Researcher: The target is the nitrogenase iron-iron protein delta chain from Clostridium pasteurianum: MEDPSKVQLNQLTDYIMKNCLWQFHSRKWDRERQNEGILTKTKQILLGEEVDLSTPADRCYYADALCLADAYKTEYPWINDMSKDELIQLMQQLKDRIDYVTITGSLNAELTDPRY

The starting binder is: MSKEELKEKLRYLVENMIKDGYNEERARSRLAKALATLDSDEKEGRRLAKEVVDANIRFRRRLLRRAQGGGDDEEEEQ

Structure prediction before any mutation:
């Protein structure tokens, strides 16, 4: 039995993997920091919540988050009809998925580095 | 990354492997050996850590093949 939220999660994940340069070209440390910053703000934008813009990094993450949120609403219109609770759960699952991919890649790179 | 950061990321990786259906006893045993060895012989510990990461990559490939309808042809790492 296929879980509809799993299909949705895969669509959002696939979008990031295909279209978001920060996932593919960031340094190891920057990707983990960027994932947290950008995805938290993307969630807040989609929920209509207030977004913290106190630091220059926050403002940079916000720019990427605006683009991602707009793309998600355009490419996946079903996101506009989700309840807040469903969207919160989906965005947390997305962050967990992207963090897992990032951490696997960073470990593989670290442990393959001949300097050790 | 520091040895302590490496250990934390390895723990995170193994917990997620177990959550997604990897054999818990095997995963925890591999983790424990890698963590202990990192403290006593960092070069060998890193080799064991790489084995944990490689096991995860192979495990995720198997899960992906199942999800794409590749049948029940499973090759478990024993």
């Amino acid at each position: 039995m296929e879980d509809p939220s799993k299909v949705q999660l895969n669509q959002l994940t696939d979008y990031i993997m295909k279209n978001c340069l920060w996932q593919f070209h960031s340094r190891k440390w920057d990707r983990e920091r960027q994932n947290e910053g950008i995805l938290t703000k993307t969630k807040q934008i989609l929920l209509g919540e207030e977004v913290d813009l106190s630091t220059p990094a926050d403002r940079c993450y916000y720019a990427d988050a605006l683009c991602l949120a707009d793309a998600y609403k355009t490419e996946y219109p079903w996101i506009n009809d989700m309840s807040k609770d469903e969207l919160i759960q989906l965005m947390q699952q997305l962050k967990d998925r992207i963090d897992y991919v990032t951490i696997t890649g960073s470990l593989n790179a670290e442990l393959t580095d001949p300097r050790y | 990354m520091s040895k302590e950061e490496l250990k934390e990321k390895l723990r995170y990786l193994v917990e997620n492997m177990i959550k997604d259906g990897y054999n818990e006893e095997r995963a925890r045993s591999r983790l424990a050996k890698a963590l202990a060895t990192l403290d006593s012989d960092e070069k060998e510990g890193r080799r064991l850590a790489k084995e944990v990461v490689d096991a995860n990559i192979r495990f995720r490939r198997r899960l992906l093949r199942r999800a794409q309808g590749g049948g029940d042809d499973e090759e478990e790492e024993q």

Modeller: Every structure here, and every verdict on whether binding rises, falls or holds, is computed rather than measured.

Researcher: What does M1L/I57L do in the first round?

Modeller: It is predicted to be strongly deleterious, so the starting binder remains the working design. Originally, binder Met1, in a loop, lies against target Leu107 and Glu110, and binder Ile57, in helix 3, meets target Thr104. The mutant cannot be placed reliably, so its contacts offer no explanation.

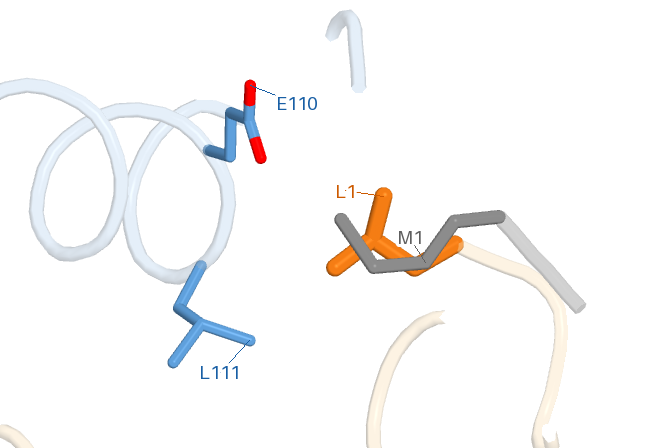
M1L near target Glu110 and Leu111, with the old binder overlaid on the new pose, the old side chain gray, the new orange and target residues blue. Only one of the repeated predictions is pictured each time, with dashes for its possible hydrogen bonds; a bond that most other predictions lack is treated as absent in the text.

Researcher: What about L6M/R60M?

Modeller: The modelled interface improves greatly, and this becomes the working design. Binder position 6, in helix 1, touches target Leu111 either way. In helix 3, Met60 gives up arginine's hydrogen bond to target Tyr100 and rests against that ring and target Arg97. Binder Asp20 gains salt bridges to target Lys6 and Arg97. Removing a positive charge beside Arg97 may help, though this round cannot separate the mutations.

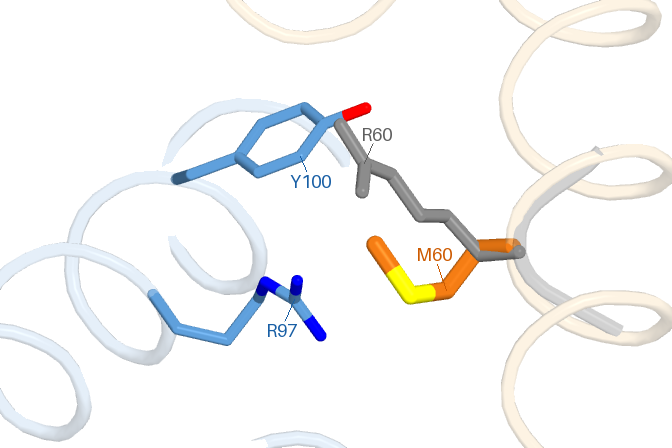
R60M with target Arg97 and Tyr100, the old binder overlaid on the new pose.

Researcher: How does M6L/L13I/A67L compare with that?

Modeller: It is predicted to be slightly deleterious and is dropped. Binder Leu6 still meets target Leu111. Ile13, in helix 1, trades target Thr104 for Ile103 and Leu107, while Leu67, in helix 3, reaches target Val7 but loses alanine's backbone hydrogen bond to Gln11. Binder Asn56 also loses hold of target Tyr100, which may contribute.

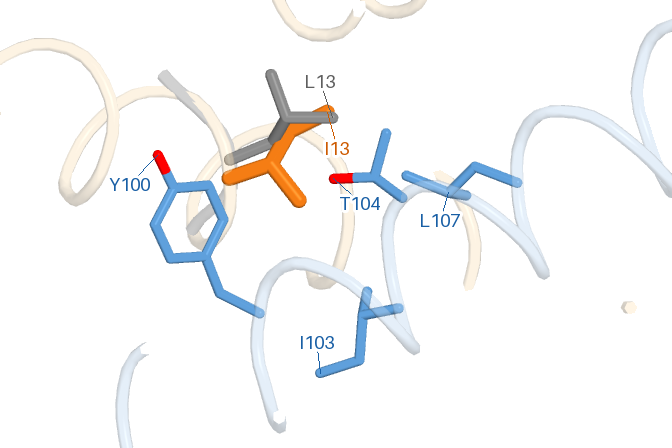
L13I among target Tyr100, Ile103, Thr104 and Leu107.

Researcher: And A67R alone?

Modeller: The modelled interface deteriorates, so alanine stays. Binder Ala67 nestles against target Asn10 and Gln11, whereas arginine only grazes Val7, and binder Leu64 and Gln68 lose contacts with target Asp14. A small side chain probably lets this end of helix 3 sit close.

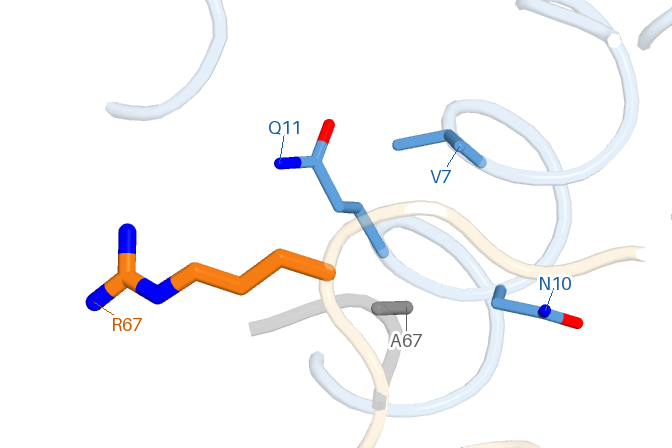
A67R beside target Val7, Asn10 and Gln11.

Researcher: What happens with L63S/A67H?

Modeller: A slight deterioration is predicted, and neither is kept. Binder position 63 only brushes target Asn10 either way. His67 hydrogen-bonds to target Glu2 and Asn10, but the bond to Gln11 disappears, as do binder Asp20's salt bridges. The new contacts apparently fall short of compensating.

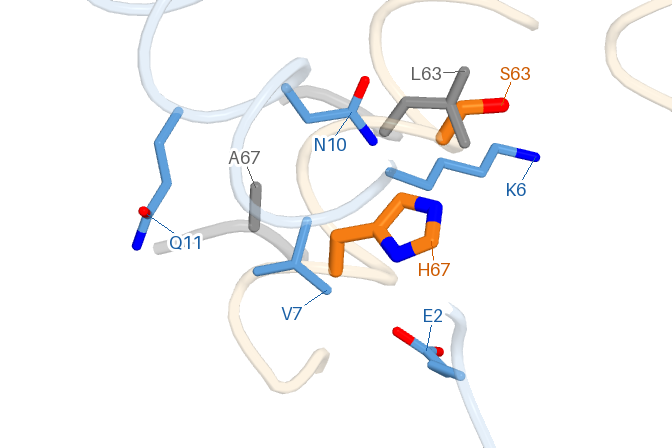
L63S/A67H with target Glu2, Lys6, Val7, Asn10 and Gln11.

Researcher: How does M1L/M6L/Q68L fare?

Modeller: The combination is predicted to be deleterious and is set aside. Binder Leu1 exchanges target Leu107 for Trp29, and Leu6 stays on target Leu111. Leu68, in helix 3, still touches target Asp14 but cannot hydrogen-bond to it as glutamine does. Leaving that carboxylate beside a nonpolar group is one plausible cost.

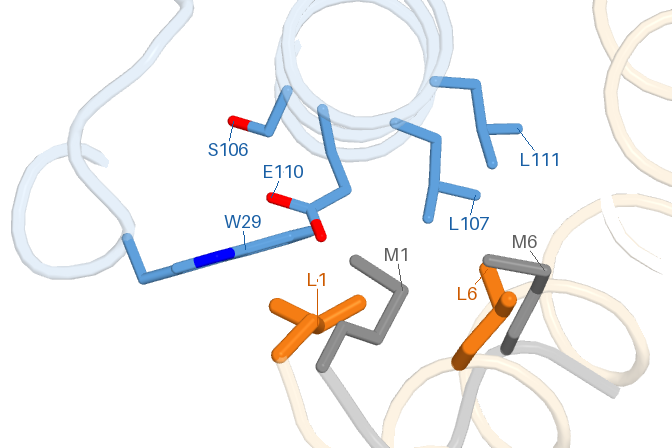
M1L/M6L with target Trp29, Ser106, Leu107, Glu110 and Leu111.

Researcher: What does D20F do?

Modeller: The modelled interface deteriorates sharply, so aspartate remains. In helix 1, binder Asp20 pairs with target Lys6 and Arg97, while phenylalanine leans on Tyr100 instead. Binder Met60 also leaves target Arg97. A purely hydrophobic ring may suit this charged patch poorly.

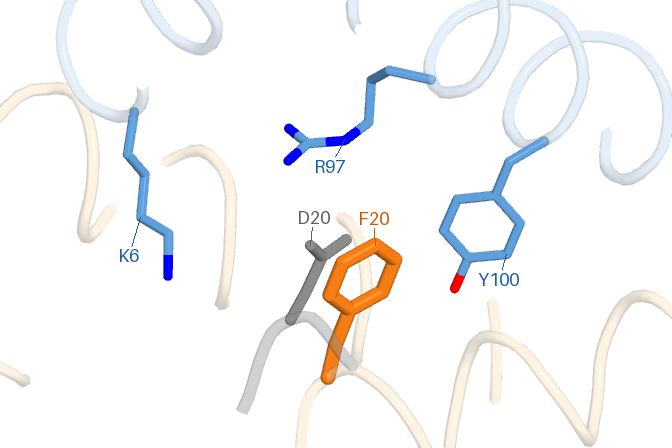
D20F near target Lys6, Arg97 and Tyr100.

Researcher: And N16M/R46W?

Modeller: This pair is predicted to be deleterious and is discarded. Binder position 16, in helix 1, keeps its contact with target Tyr100. In helix 3, Trp46 covers target Leu111 and Tyr116 as arginine does, but lacks its salt bridge to target Glu110 and its hydrogen bond to that residue's backbone. Those losses may matter, although neither mutation is tested alone.

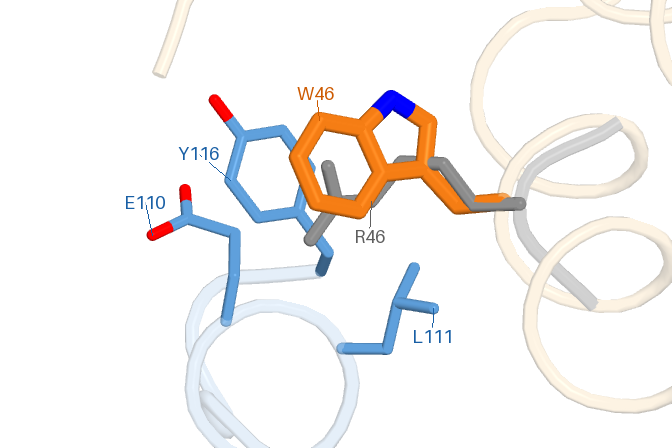
R46W beside target Glu110, Leu111 and Tyr116.

Researcher: What comes of K43V?

Modeller: It is predicted to be neutral, and the working design is unchanged. Binder Lys43, in helix 3, only skims target Tyr116, and valine makes no lasting contact, suggesting a peripheral position.

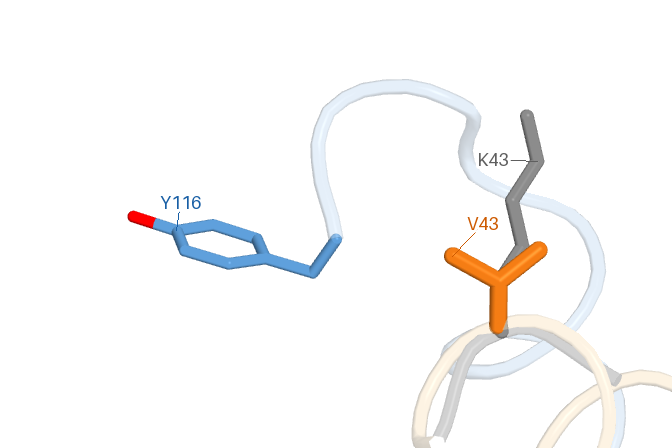
K43V near target Tyr116.

Researcher: How about N16V/R46I/L64D?

Modeller: The modelled interface deteriorates severely, and none is retained. Binder Val16 still meets target Tyr100, but Ile46 keeps only target Leu111. Binder Leu64, in helix 3, lies across target Asn10, Thr13 and Asp14, whereas aspartate hardly reaches Asn10. Repulsion from Asp14 and the lost bonds to target Glu110 could both contribute.

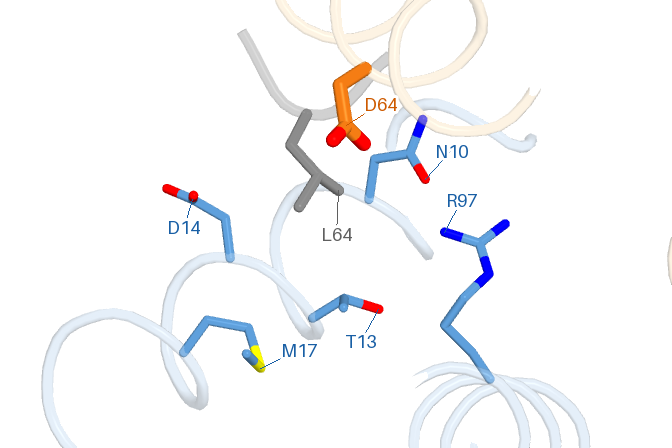
L64D with target Asn10, Thr13, Asp14, Met17 and Arg97.

Researcher: What does the round with M6L/M60R/R61E give?

Modeller: It is predicted to be strongly deleterious and is not carried forward. Binder Leu6 keeps target Leu111, and binder position 61 has no stable target contact before or after. Arg60 touches target Val101 in place of methionine's Arg97 and Tyr100. That fits a penalty for positive charge near Arg97, though the other mutations cloud the inference.

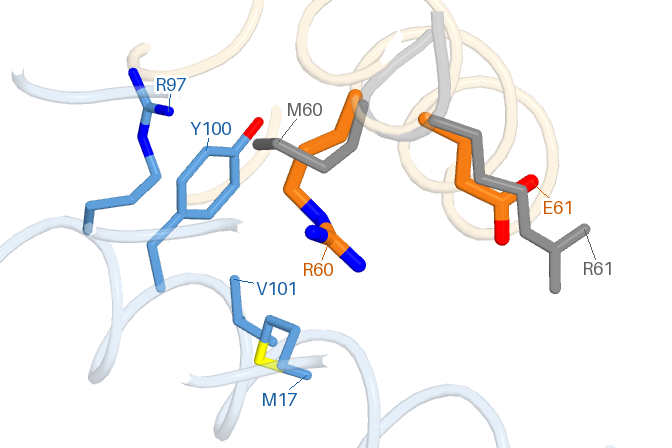
M60R/R61E with target Met17, Arg97, Tyr100 and Val101.

Researcher: What about D20Y?

Modeller: The modelled interface holds about level, and aspartate stays. Binder Tyr20 replaces the salt bridges with packing against target Arg97 and Tyr100. Losing those bridges therefore cannot by itself explain the phenylalanine result. Tyrosine's hydroxyl may better suit the polar surroundings, but the contacts do not settle this.

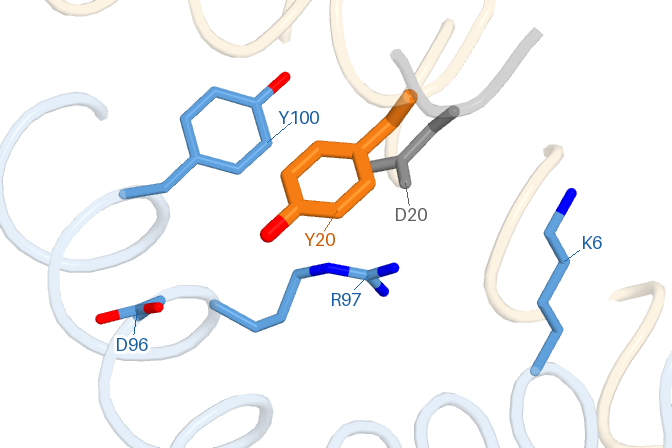
D20Y among target Lys6, Asp96, Arg97 and Tyr100.

Researcher: And L13V/I57M/Q68R?

Modeller: Together they are predicted to be slightly beneficial, and all enter the working design. Binder Val13 keeps target Thr104 but loses Tyr100, while Met57 touches target Thr104 and Asn108 as isoleucine does. Arg68 turns the hydrogen bond with target Asp14 into a salt bridge, a possible gain tempered by the like charge of nearby target Lys18. No single mutation can take the credit.

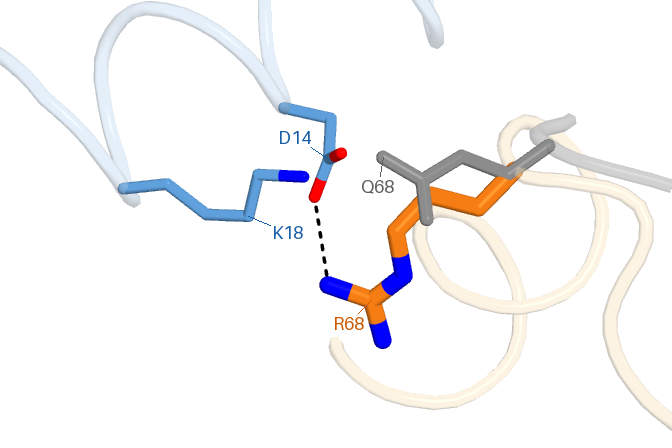
Q68R beside target Asp14 and Lys18.

Researcher: What does M6L do by itself?

Modeller: The prediction is neutral, and methionine is retained. Either hydrophobic side chain rests on target Leu111. This suggests that R60M supplies most of the gain in round two, although the surrounding sequence now differs.

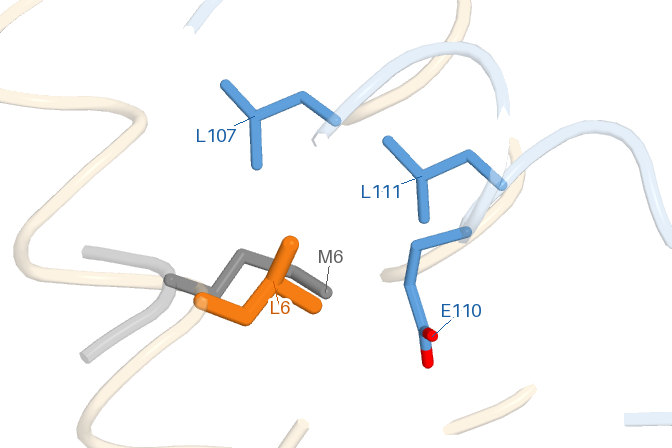
M6L with target Leu107, Glu110 and Leu111.

Researcher: How does M1H/D20E fare?

Modeller: The modelled interface deteriorates, so both are dropped. Binder Glu20 preserves the salt bridges to target Lys6 and Arg97. His1 leaves target Leu107 and Glu110 to hydrogen-bond with Tyr116, and binder Arg46 loses its salt bridge to target Glu110. The contacts point toward position 1, without isolating it.

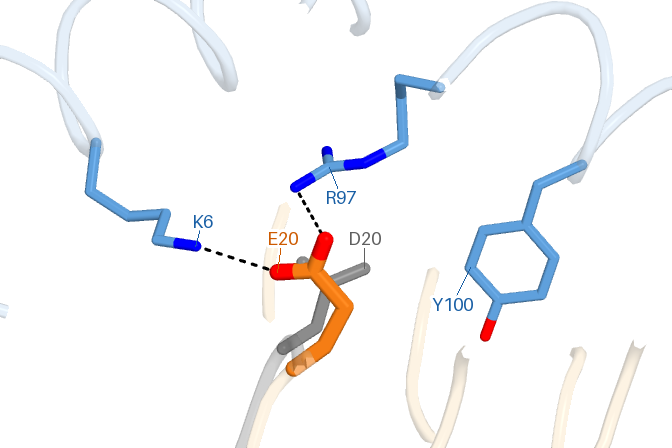
D20E near target Lys6, Arg97 and Tyr100.

Researcher: What happens with N56D?

Modeller: It is predicted to be beneficial and joins the working design. In helix 3, binder Asp56 keeps asparagine's hydrogen bonds to target Tyr100 and Thr104 and still lies against the ring, while binder Asp20 loses its bridge to target Lys6. The contacts alone do not explain the gain, but a carboxylate may accept stronger hydrogen bonds from those hydroxyls.

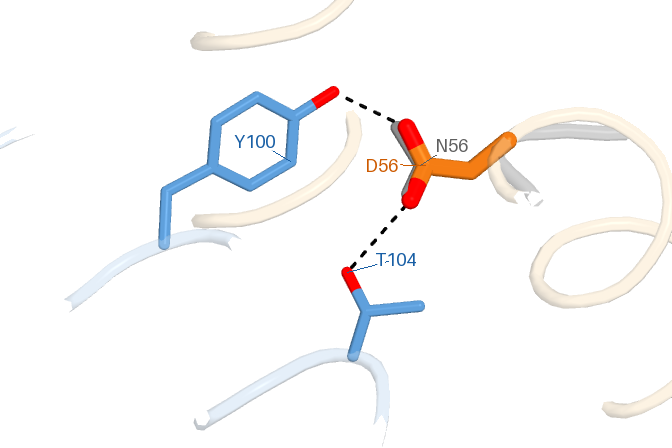
N56D with target Tyr100 and Thr104.

Researcher: Which design is best overall?

Modeller: The one carrying L6M/L13V/N56D/I57M/R60M/Q68R. Its interface is confidently modelled and predicted to be far better than the starting one: MSKEEMKEKLRYVVENMIKDGYNEERARSRLAKALATLDSDEKEGRRLAKEVVDADMRFMRRLLRRARGGGDDEEEEQ

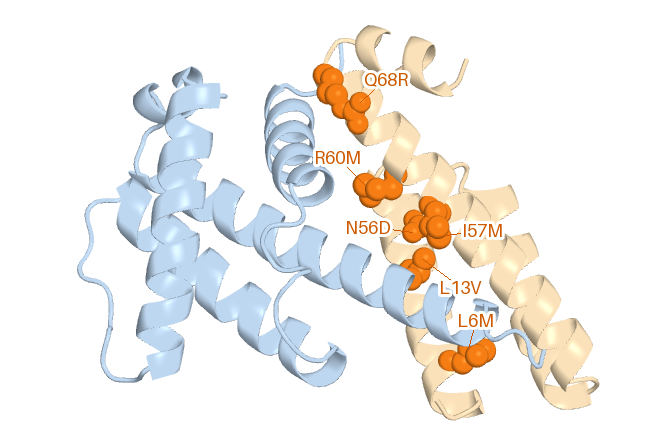
The final complex, with the target pale blue, the binder pale orange and side chains that differ from the start as orange spheres.

Researcher: So what does this target want from a binder?

Modeller: Around target Arg97, Tyr100 and Thr104, the predictions favor an uncharged, flexible methionine at binder position 60 and a hydrogen-bond acceptor at 56, with aspartate ahead of asparagine. Binder position 20 accommodates aspartate or tyrosine.

Around target Leu107, Glu110 and Leu111, they favor hydrophobic cover from binder Met1 and methionine or leucine at 6, with binder Arg46 pairing with the glutamate. Along target Asn10 to Asp14, they favor leucine at binder position 64, a small residue at 67 and a hydrogen-bond donor such as arginine at 68. The preferences at 1, 46, 64 and 68 rest on combined mutations, so they are less certain.

The predictions argue most directly against phenylalanine at binder position 20 and arginine at 67. More tentatively, they disfavor arginine at 60, an acid at 64, and replacing the binder's Met1 or Arg46.